Editing a Minibinder Against a Neisseria ParB/Sulfiredoxin Domain

The surface that the binder covered was largely helical, with neighboring loops and a short strand, and it mixed nonpolar side chains with some charged and polar ones. It belonged to a ParB/Sulfiredoxin domain-containing protein from Neisseria. The binder, a minibinder of 91 residues, lay against it with its first and fourth helices. Every complex described here was modeled, and every binding outcome was a prediction drawn from those models, not a measurement.

Target sequence: MVTAKTSYLTLQKSVSIPAVARYTALIERGSIAPPVKMDGNTIVDGNHRMVAGLLCNQIPASTPGTAPLSKPRIPLRDIQPDPIDWW

Starting binder sequence: MKKKKIKNATTLILTLLLFILQVAQVYKEKSEENKEKIIDIFEEYIKEVDPKNRPLLWEVYKSLLLLLRKGGSTEGWKEVFKIILNFFLED

This is the structural model for those sequences.
């Protein structure tokens, strides 16, 4: 059964829009983003490529990860954009 | 068809992400003149896109007008991103 996109959680408050755009451009060219790490529906690693994939309806493959208990889970729909290129 | 759909969607998403960066820059500059120019540019873009994508762009446009003309903090442009993200997450 396909997981509802509204159920994804993230451990970080923001993503870099230039970085998301870079992954979006790679998807546009037909490249496949590296796998993300997931703990259930919580993104452990790969937030930028996950956001790009979700927007483009080409969700990356996932591998298991462990979300630290100390980090608040935030609904992915609430993640904030950062206009600064983190890379 | 599947590849074409994905490619069309990614081109739209890339354009919107780059547009968000322009809006953020206009907010940082606090330029009311440039806010109106950004709105005009987006209006013209909507007229040139594939009609099937126009309903999303019109929702973004309405929110853009509200946020840019309403005034507010340098954070107001972030609502444009959230509208786009939530639109696609609900699919």
């Amino acid at each position: 059964m396909v997981t509802a996109k509204t159920s994804y959680l993230t451990l970080q408050k923001s993503v870099s829009i230039p970085a998301v755009a870079r992954y979006t451009a790679l998807i546009e060219r037909g490249s496949i983003a590296p796998p993300v790490k997931m703990d259930g529906n919580t993104i452990v690693d790969g937030n930028h490529r996950m956001v790009a994939g979700l927007l483009c309806n080409q969700i990356p493959a996932s591998t298991p990860g462990t979300a630290p208990l100390s980090k608040p889970r935030i609904p992915l729909r609430d993640i904030q954009p950062d206009p600064i290129d983190w890379w | 068809m599947k590849k074409k759909k994905i490619k069309n969607a990614t081109t739209l998403i890339l354009t919107l992400l780059l547009f968000i960066l322009q809006v953020a820059q206009v907010y940082k500059e606090k330029s009311e003149e440039n806010k109106e120019k950004i709105i005009d540019i987006f209006e013209e873009y909507i007229k040139e896109v594939d009609p099937k994508n126009r309903p999303l762009l019109w929702e973004v446009y309405k929110s853009l007008l509200l946020l840019l003309r309403k005034g507010g903090s340098t954070e107001g442009w972030k609502e444009v991103f959230k509208i786009i993200l939530n639109f696609f997450l609900e699919d």

Each step edited the template, meaning the best design up to that point, and was compared with it.

The first step put glutamine in place of Ala9 and valine in place of Ile13, both in the binder's first helix, and predicted binding was improved. Ala9 had made no lasting contact, whereas the longer, polar glutamine formed a hydrogen bond to the backbone of target Leu55. Val13, though smaller than isoleucine, still met target Thr24, Leu55 and Cys56. The new bond was a plausible source of the gain, but the edits were not tested apart. Both entered the template.

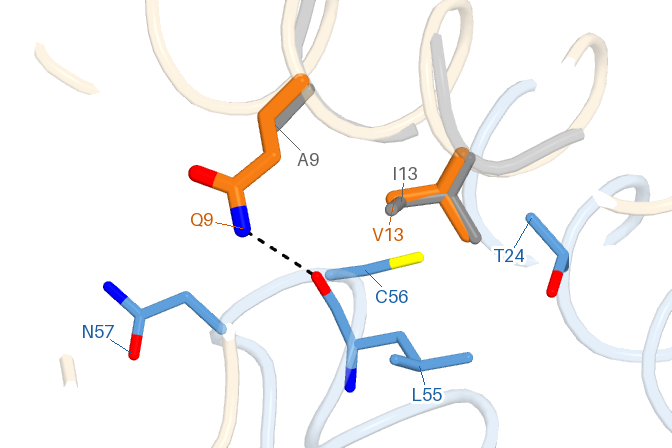
Gln9 and Val13 near target Thr24, Leu55 and Cys56, with old side chains in gray, new ones in orange and target residues in blue. Each close-up shows one of several predicted models, with close polar atoms joined by dashes; only those that persist from model to model count as bonds in the text.

The second step put alanine in place of both Leu17 and Leu21 in the first helix, and serine in place of the terminal Asp91. This was predicted to be severely damaging. Binder Leu17 had rested against target Ile17, Val20 and Ala21, and binder Leu21 against target Ile17, Pro18 and Pro83, while Asp91 only grazed target Lys5. The variant could not be placed reliably on the target, probably because alanines were too short to cover that nonpolar patch. The template was kept.

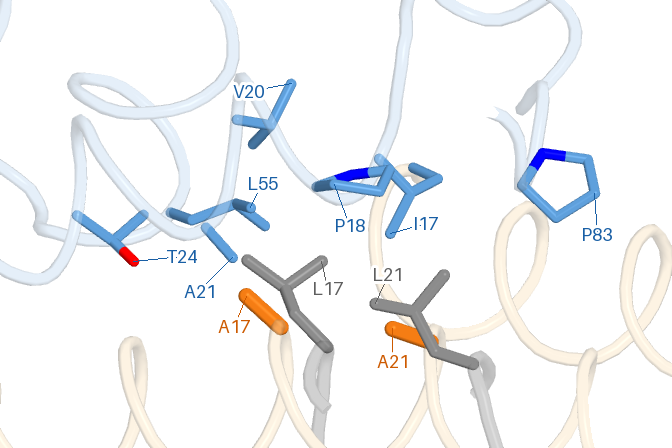
Alanines at binder positions 17 and 21, with target Ile17, Pro18, Val20, Ala21 and Pro83.

Next came alanine in place of binder Thr10, an edit predicted to be advantageous. Threonine had touched target Thr24, Ile27, Glu28 and Cys56, and alanine retained all but Thr24. Nearby, binder Lys7 now reached target Glu28 and binder Gln9 reached target Cys56, although binder Leu14 lost touch with target Thr24. A small side chain with no hydroxyl to bury may have let the helix settle better. Ala10 was carried forward.

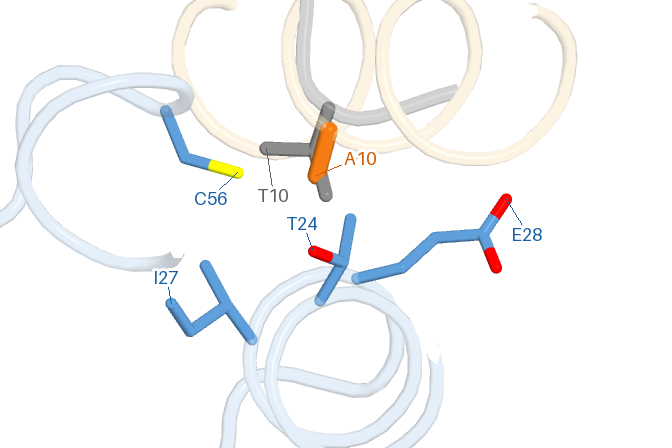
Alanine in place of binder Thr10, among target Thr24, Ile27, Glu28 and Cys56.

The fourth step combined lysine in place of Leu14, valine in place of Leu17 and, in the fourth helix, asparagine in place of Lys78. By the model, this binder was far less likely to bind. Lys14 gave up leucine's contact with target Ala21, stayed beside Ala25 and formed a salt bridge with Glu28. Asn78 touched target Pro81, as lysine had. Val17 kept target Ala21 but no longer reached Ile17 or Val20, which made the shortened side chain the likeliest cause. None of these edits was retained.

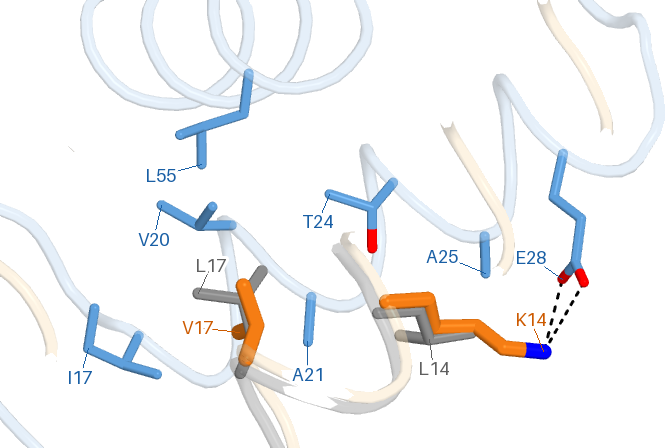
Lys14 and Val17 of the binder, facing target Ile17, Val20, Ala21, Ala25 and Glu28.

With phenylalanine in place of Asn86, in the binder's fourth helix, predicted binding was sharply reduced. The asparagine had only brushed target Arg77, yet the variant had no dependable modeled position on the target. So faint a contact did not explain the loss, although a bulky ring might have been hard to accommodate there. Asn86 stayed.

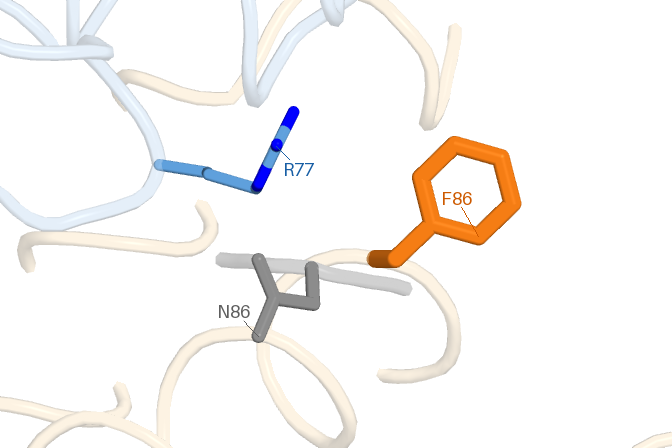
Phenylalanine in place of binder Asn86 near target Arg77, with the variant overlaid on the earlier design's pose.

The sixth step put isoleucine in place of Gln9 and serine in place of Ala10, a pairing predicted to be damaging. Ile9 still touched target Cys56, but its hydrocarbon side chain could not hydrogen-bond to the Leu55 backbone. Ser10 had the same neighbors as alanine while bringing a hydroxyl back among them. Binder Ile6 also parted from target Gln58, and binder Lys7 from target Glu28. Either edit could have been responsible, and both were dropped.

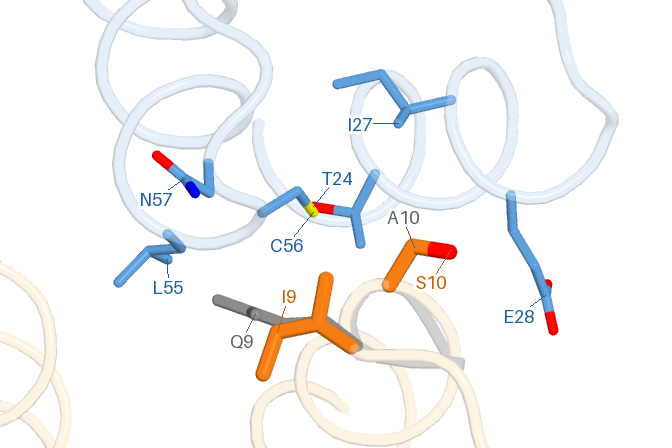
Ile9 and Ser10 of the binder beside target Ile27, Glu28, Leu55 and Cys56.

Glutamine in place of Asp50, in a binder loop, was predicted to be tolerated, with essentially no change. Neither residue made a persistent contact with the target, so removing the charge seemed to matter little. Binder Leu14 regained its contact with target Thr24 without evident benefit, and the template remained as it was.

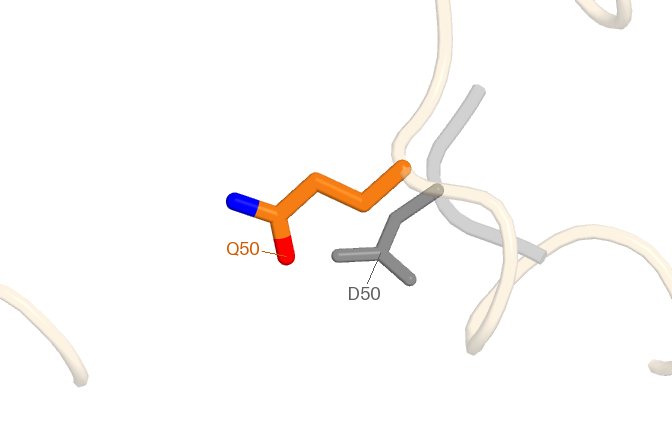
Glutamine in place of binder Asp50, with no target residue near enough to be drawn.

The eighth step paired serine in place of Ala10 with lysine in place of Pro51, in the third helix, and predicted binding was reduced. Position 51 stayed clear of the target with either residue. Ser10 again touched target Ile27, Glu28 and Cys56. Binder Leu14 picked up target Thr24, but binder Lys7 again lost target Glu28. The repetition suggested that a hydroxyl suited position 10 poorly, although serine was never tried alone. The edits were set aside.

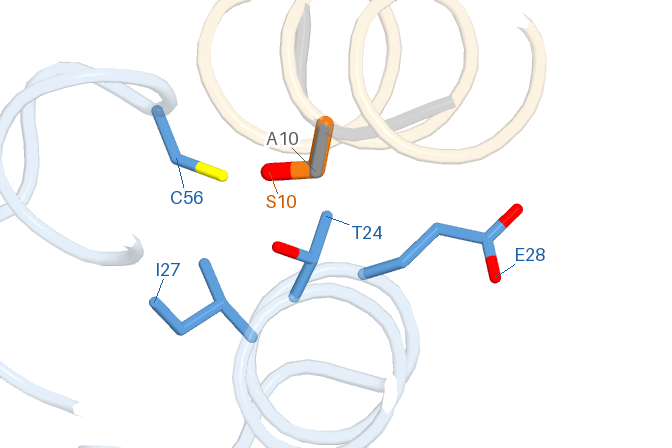
Serine in place of binder Ala10, with target Thr24, Ile27, Glu28 and Cys56.

The ninth step put arginine in place of Leu14, tyrosine in place of Trp77 and valine in place of Ile84, the latter two in the fourth helix. The model made this design more likely to bind. Arg14 left target Ala21, stayed against Ala25 and formed a salt bridge with Glu28. Tyr77 preserved aromatic contact with target Pro81 and Pro83, and Val84 skimmed target Leu55 as isoleucine had. Binder Val13 lost target Thr24, and binder Phe81 lost target Ile17.

The charge pairing may have helped, but Lys14 had made the same bridge in a much poorer design, where Leu17 was also shortened. A salt bridge alone therefore did not guarantee a gain. All three edits joined the template.

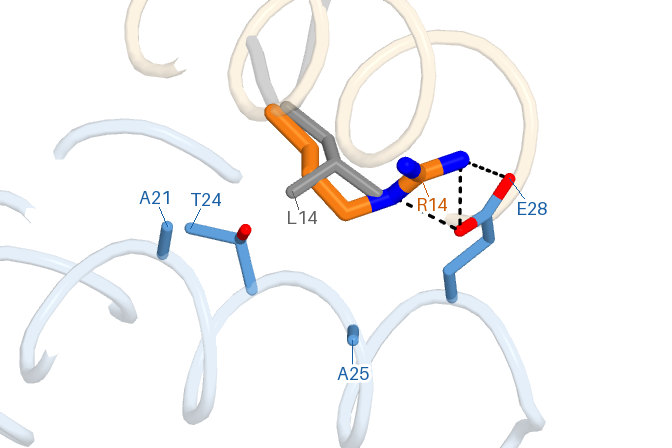
Arginine in place of binder Leu14, near target Ala21, Ala25 and Glu28.

The tenth step, with phenylalanine in place of Lys7, alanine in place of Leu17 and aspartate in place of Leu21, left the binder much less likely to bind, by the model. No trustworthy arrangement of the complex emerged. Lys7 had lain against target Glu28, and the leucines had covered the patch around target Ile17. Shrinking one leucine and putting a charge where the other met Ile17, Pro18 and Pro83 probably spoiled that nonpolar fit. The template was unaltered.

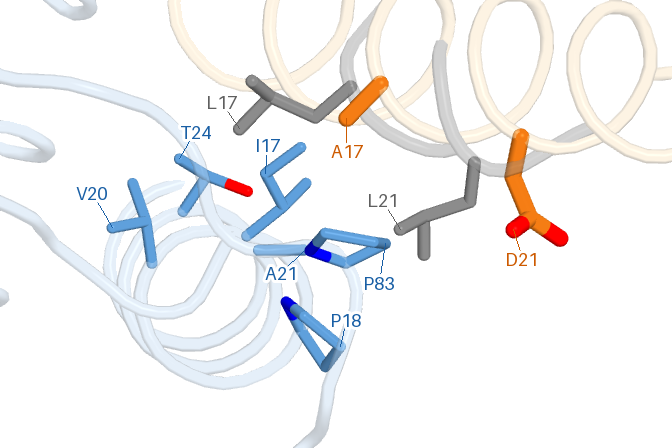
Ala17 and Asp21 of the binder near target Ile17, Pro18, Val20 and Pro83, overlaid on the earlier design's pose.

Tryptophan in place of Phe81, in the binder's fourth helix, was predicted to be damaging. Phenylalanine had touched only target Pro81. The larger ring also reached target Val15 and Ile17, and it hydrogen-bonded to the backbone of Ile79. These contacts did not account for the decline, a reminder that a busier interface need not be a better one. Phe81 was retained.

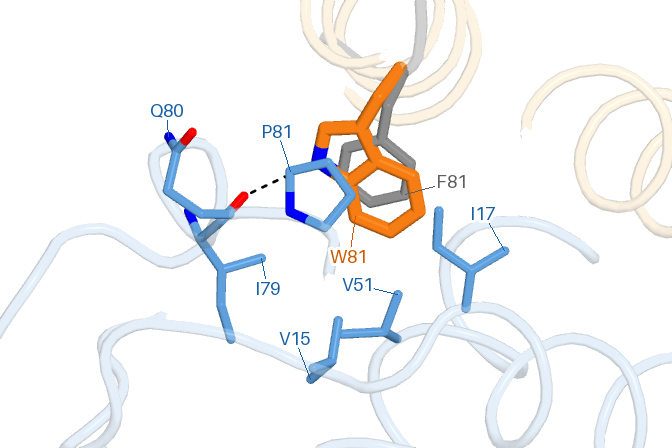
Tryptophan in place of binder Phe81, with target Val15, Ile17, Ile79 and Pro81.

The twelfth step put isoleucine in place of Leu67, in the third helix, and phenylalanine in place of Lys82, in the fourth. Predicted binding was improved. Position 67 remained off the interface. Lys82 had made no stable contact, but the phenylalanine lay along target Asp78, Ile79, Gln80 and Pro81, and binder Lys78 gained a hydrogen bond to target Gln80. A flat ring covering this stretch was the more plausible contributor, though it was not tested alone. Both edits passed into the template.

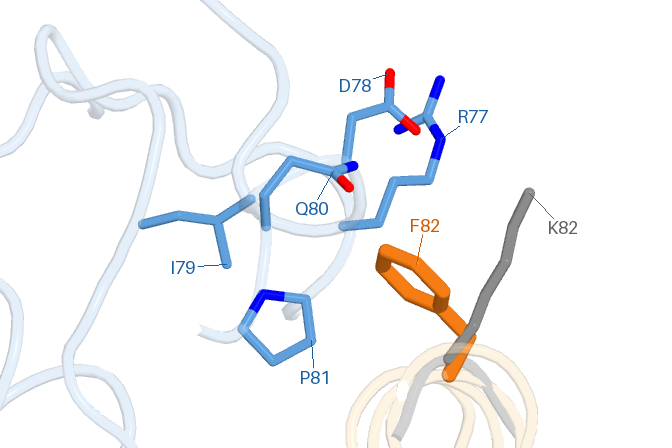
Phenylalanine in place of binder Lys82, alongside target Asp78, Ile79, Gln80 and Pro81.

When isoleucine in place of Gln9 was combined with aspartate in place of Asn86, the design was less likely to bind, by the model. Ile9 once more kept target Cys56 and forfeited the bond to the Leu55 backbone. Asp86, despite its complementary charge, only grazed target Arg77, and binder Phe82 lost target Asp78. This second decline with Ile9 was consistent with a useful role for glutamine's bond. Neither edit was adopted.

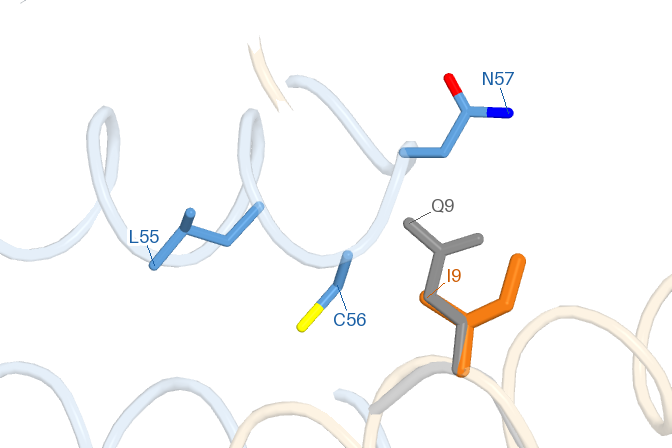
Isoleucine in place of binder Gln9, next to target Leu55, Cys56 and Asn57.

The fourteenth step put methionine in place of Phe81 and alanine in place of Leu85, which was predicted to be highly damaging. Met81 still met target Pro81, but Ala85 lost leucine's contact with target Arg77 and only brushed Leu55. Binder Phe82 withdrew from target Asp78 and Ile79, and binder Lys78 lost its bond to target Gln80, while binder Thr11 gained contact with target Glu28. Removing bulk from successive turns may have loosened the fourth helix's seating. The template stood.

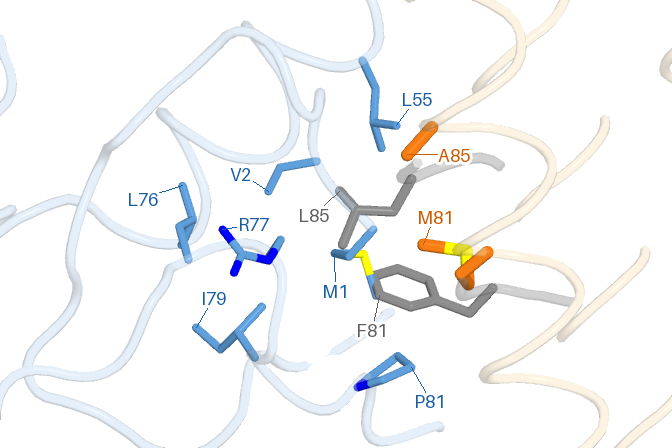
Met81 and Ala85 of the binder, with target Leu55, Arg77, Ile79 and Pro81.

With lysine in place of Asp40, in the second helix, and tryptophan in place of Phe81, predicted binding was about unchanged. Position 40 did not engage the target before or after, and Trp81 made the same added contacts as earlier. Binder Asn86 gained a hydrogen bond to target Arg77, while binder Lys78 lost its bond to target Gln80, perhaps an even trade. The edits were not kept.

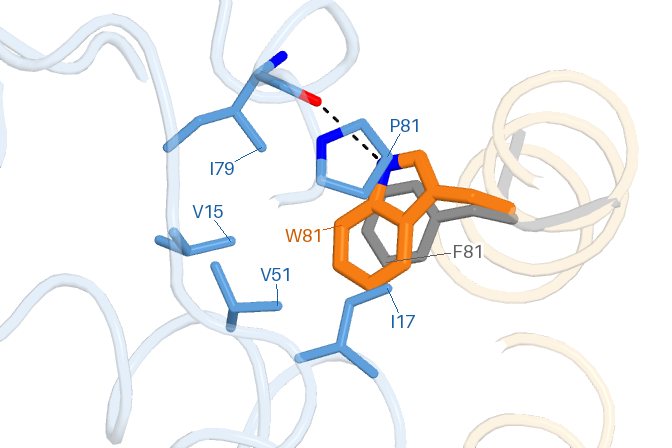
Tryptophan in place of binder Phe81, near target Val15, Ile17, Ile79 and Pro81.

The sixteenth step put aspartate in place of Gly71 and asparagine in place of Asp91, both in loops, along with tryptophan in place of Phe81. The set was predicted to be tolerated, with no clear gain. Asp71 stayed away from the target, Asn91 newly grazed target Lys5, and Trp81 repeated its contacts. Target Arg77 gained a hydrogen bond from binder Asn86 and a salt bridge with binder Glu90, and the backbone of binder Phe88 bonded to target Lys5. The Lys78 bond to target Gln80 was again lost. The added polar contacts, perhaps too exposed to count for much, left the template in place.

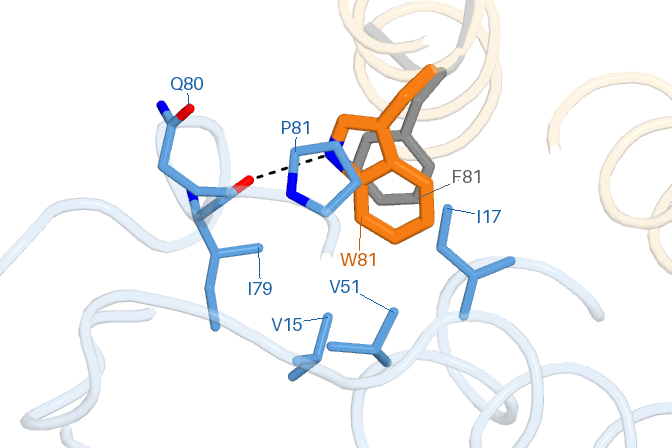
Tryptophan in place of binder Phe81, among target Val15, Ile17, Ile79, Gln80 and Pro81.

Leucine in place of Asn34, in the binder's second helix, greatly reduced predicted binding. Neither residue had any lasting contact with the target, so the interface offered no explanation. An effect on the binder's own fold was one possibility. The edit was discarded.

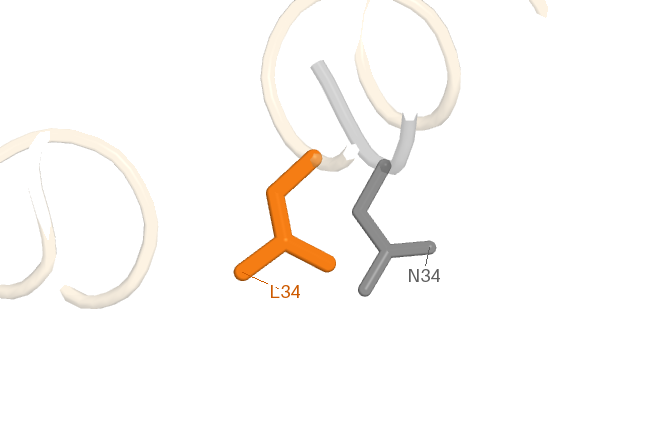
Leucine in place of binder Asn34, with no target residue within drawing distance.

The best design overall was the template from the twelfth step, carrying Gln9, Ala10, Val13, Arg14, Ile67, Tyr77, Phe82 and Val84. Its interface was modeled with confidence, and it was predicted to be far more likely to bind than the starting design.

Final binder sequence: MKKKKIKNQATLVRTLLLFILQVAQVYKEKSEENKEKIIDIFEEYIKEVDPKNRPLLWEVYKSLLLILRKGGSTEGYKEVFFIVLNFFLED

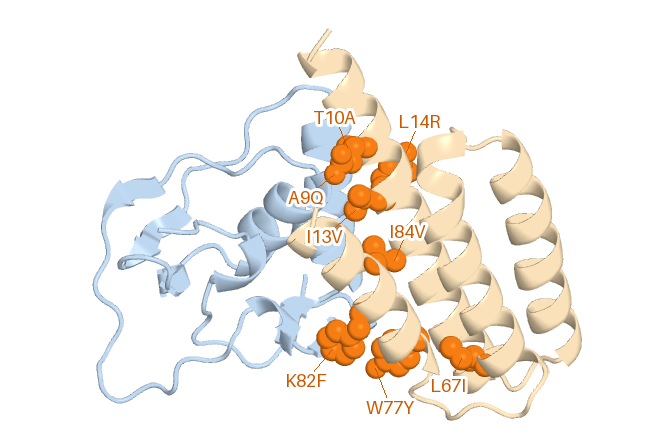
The whole final complex, with the target in pale blue, the binder in pale orange and side chains that differ from the start as orange spheres.

Taken together, the predictions favored a nonpolar center with well-placed polar partners around it. In the binder's first helix, they favored leucines at 17 and 21 over the patch around target Ile17, a small alanine at 10, and valine at 13 against target Leu55 and Cys56. They also favored glutamine at 9, bonded to the target's Leu55 backbone, and arginine at 14, paired with target Glu28. In the fourth helix, they favored aromatic rings at 77, 81 and 82 around target Pro81, with Lys78 reaching target Gln80 and Leu85 lying against target Arg77.

The predictions disfavored designs that shortened binder Leu17, Leu21 or Leu85, charged position 21, or carried a hydroxyl at 10 or isoleucine at 9, although most of that evidence came from combined edits. Single edits argued against phenylalanine at binder position 86 and leucine at 34, and tryptophan at 81 never brought a predicted gain despite its longer reach.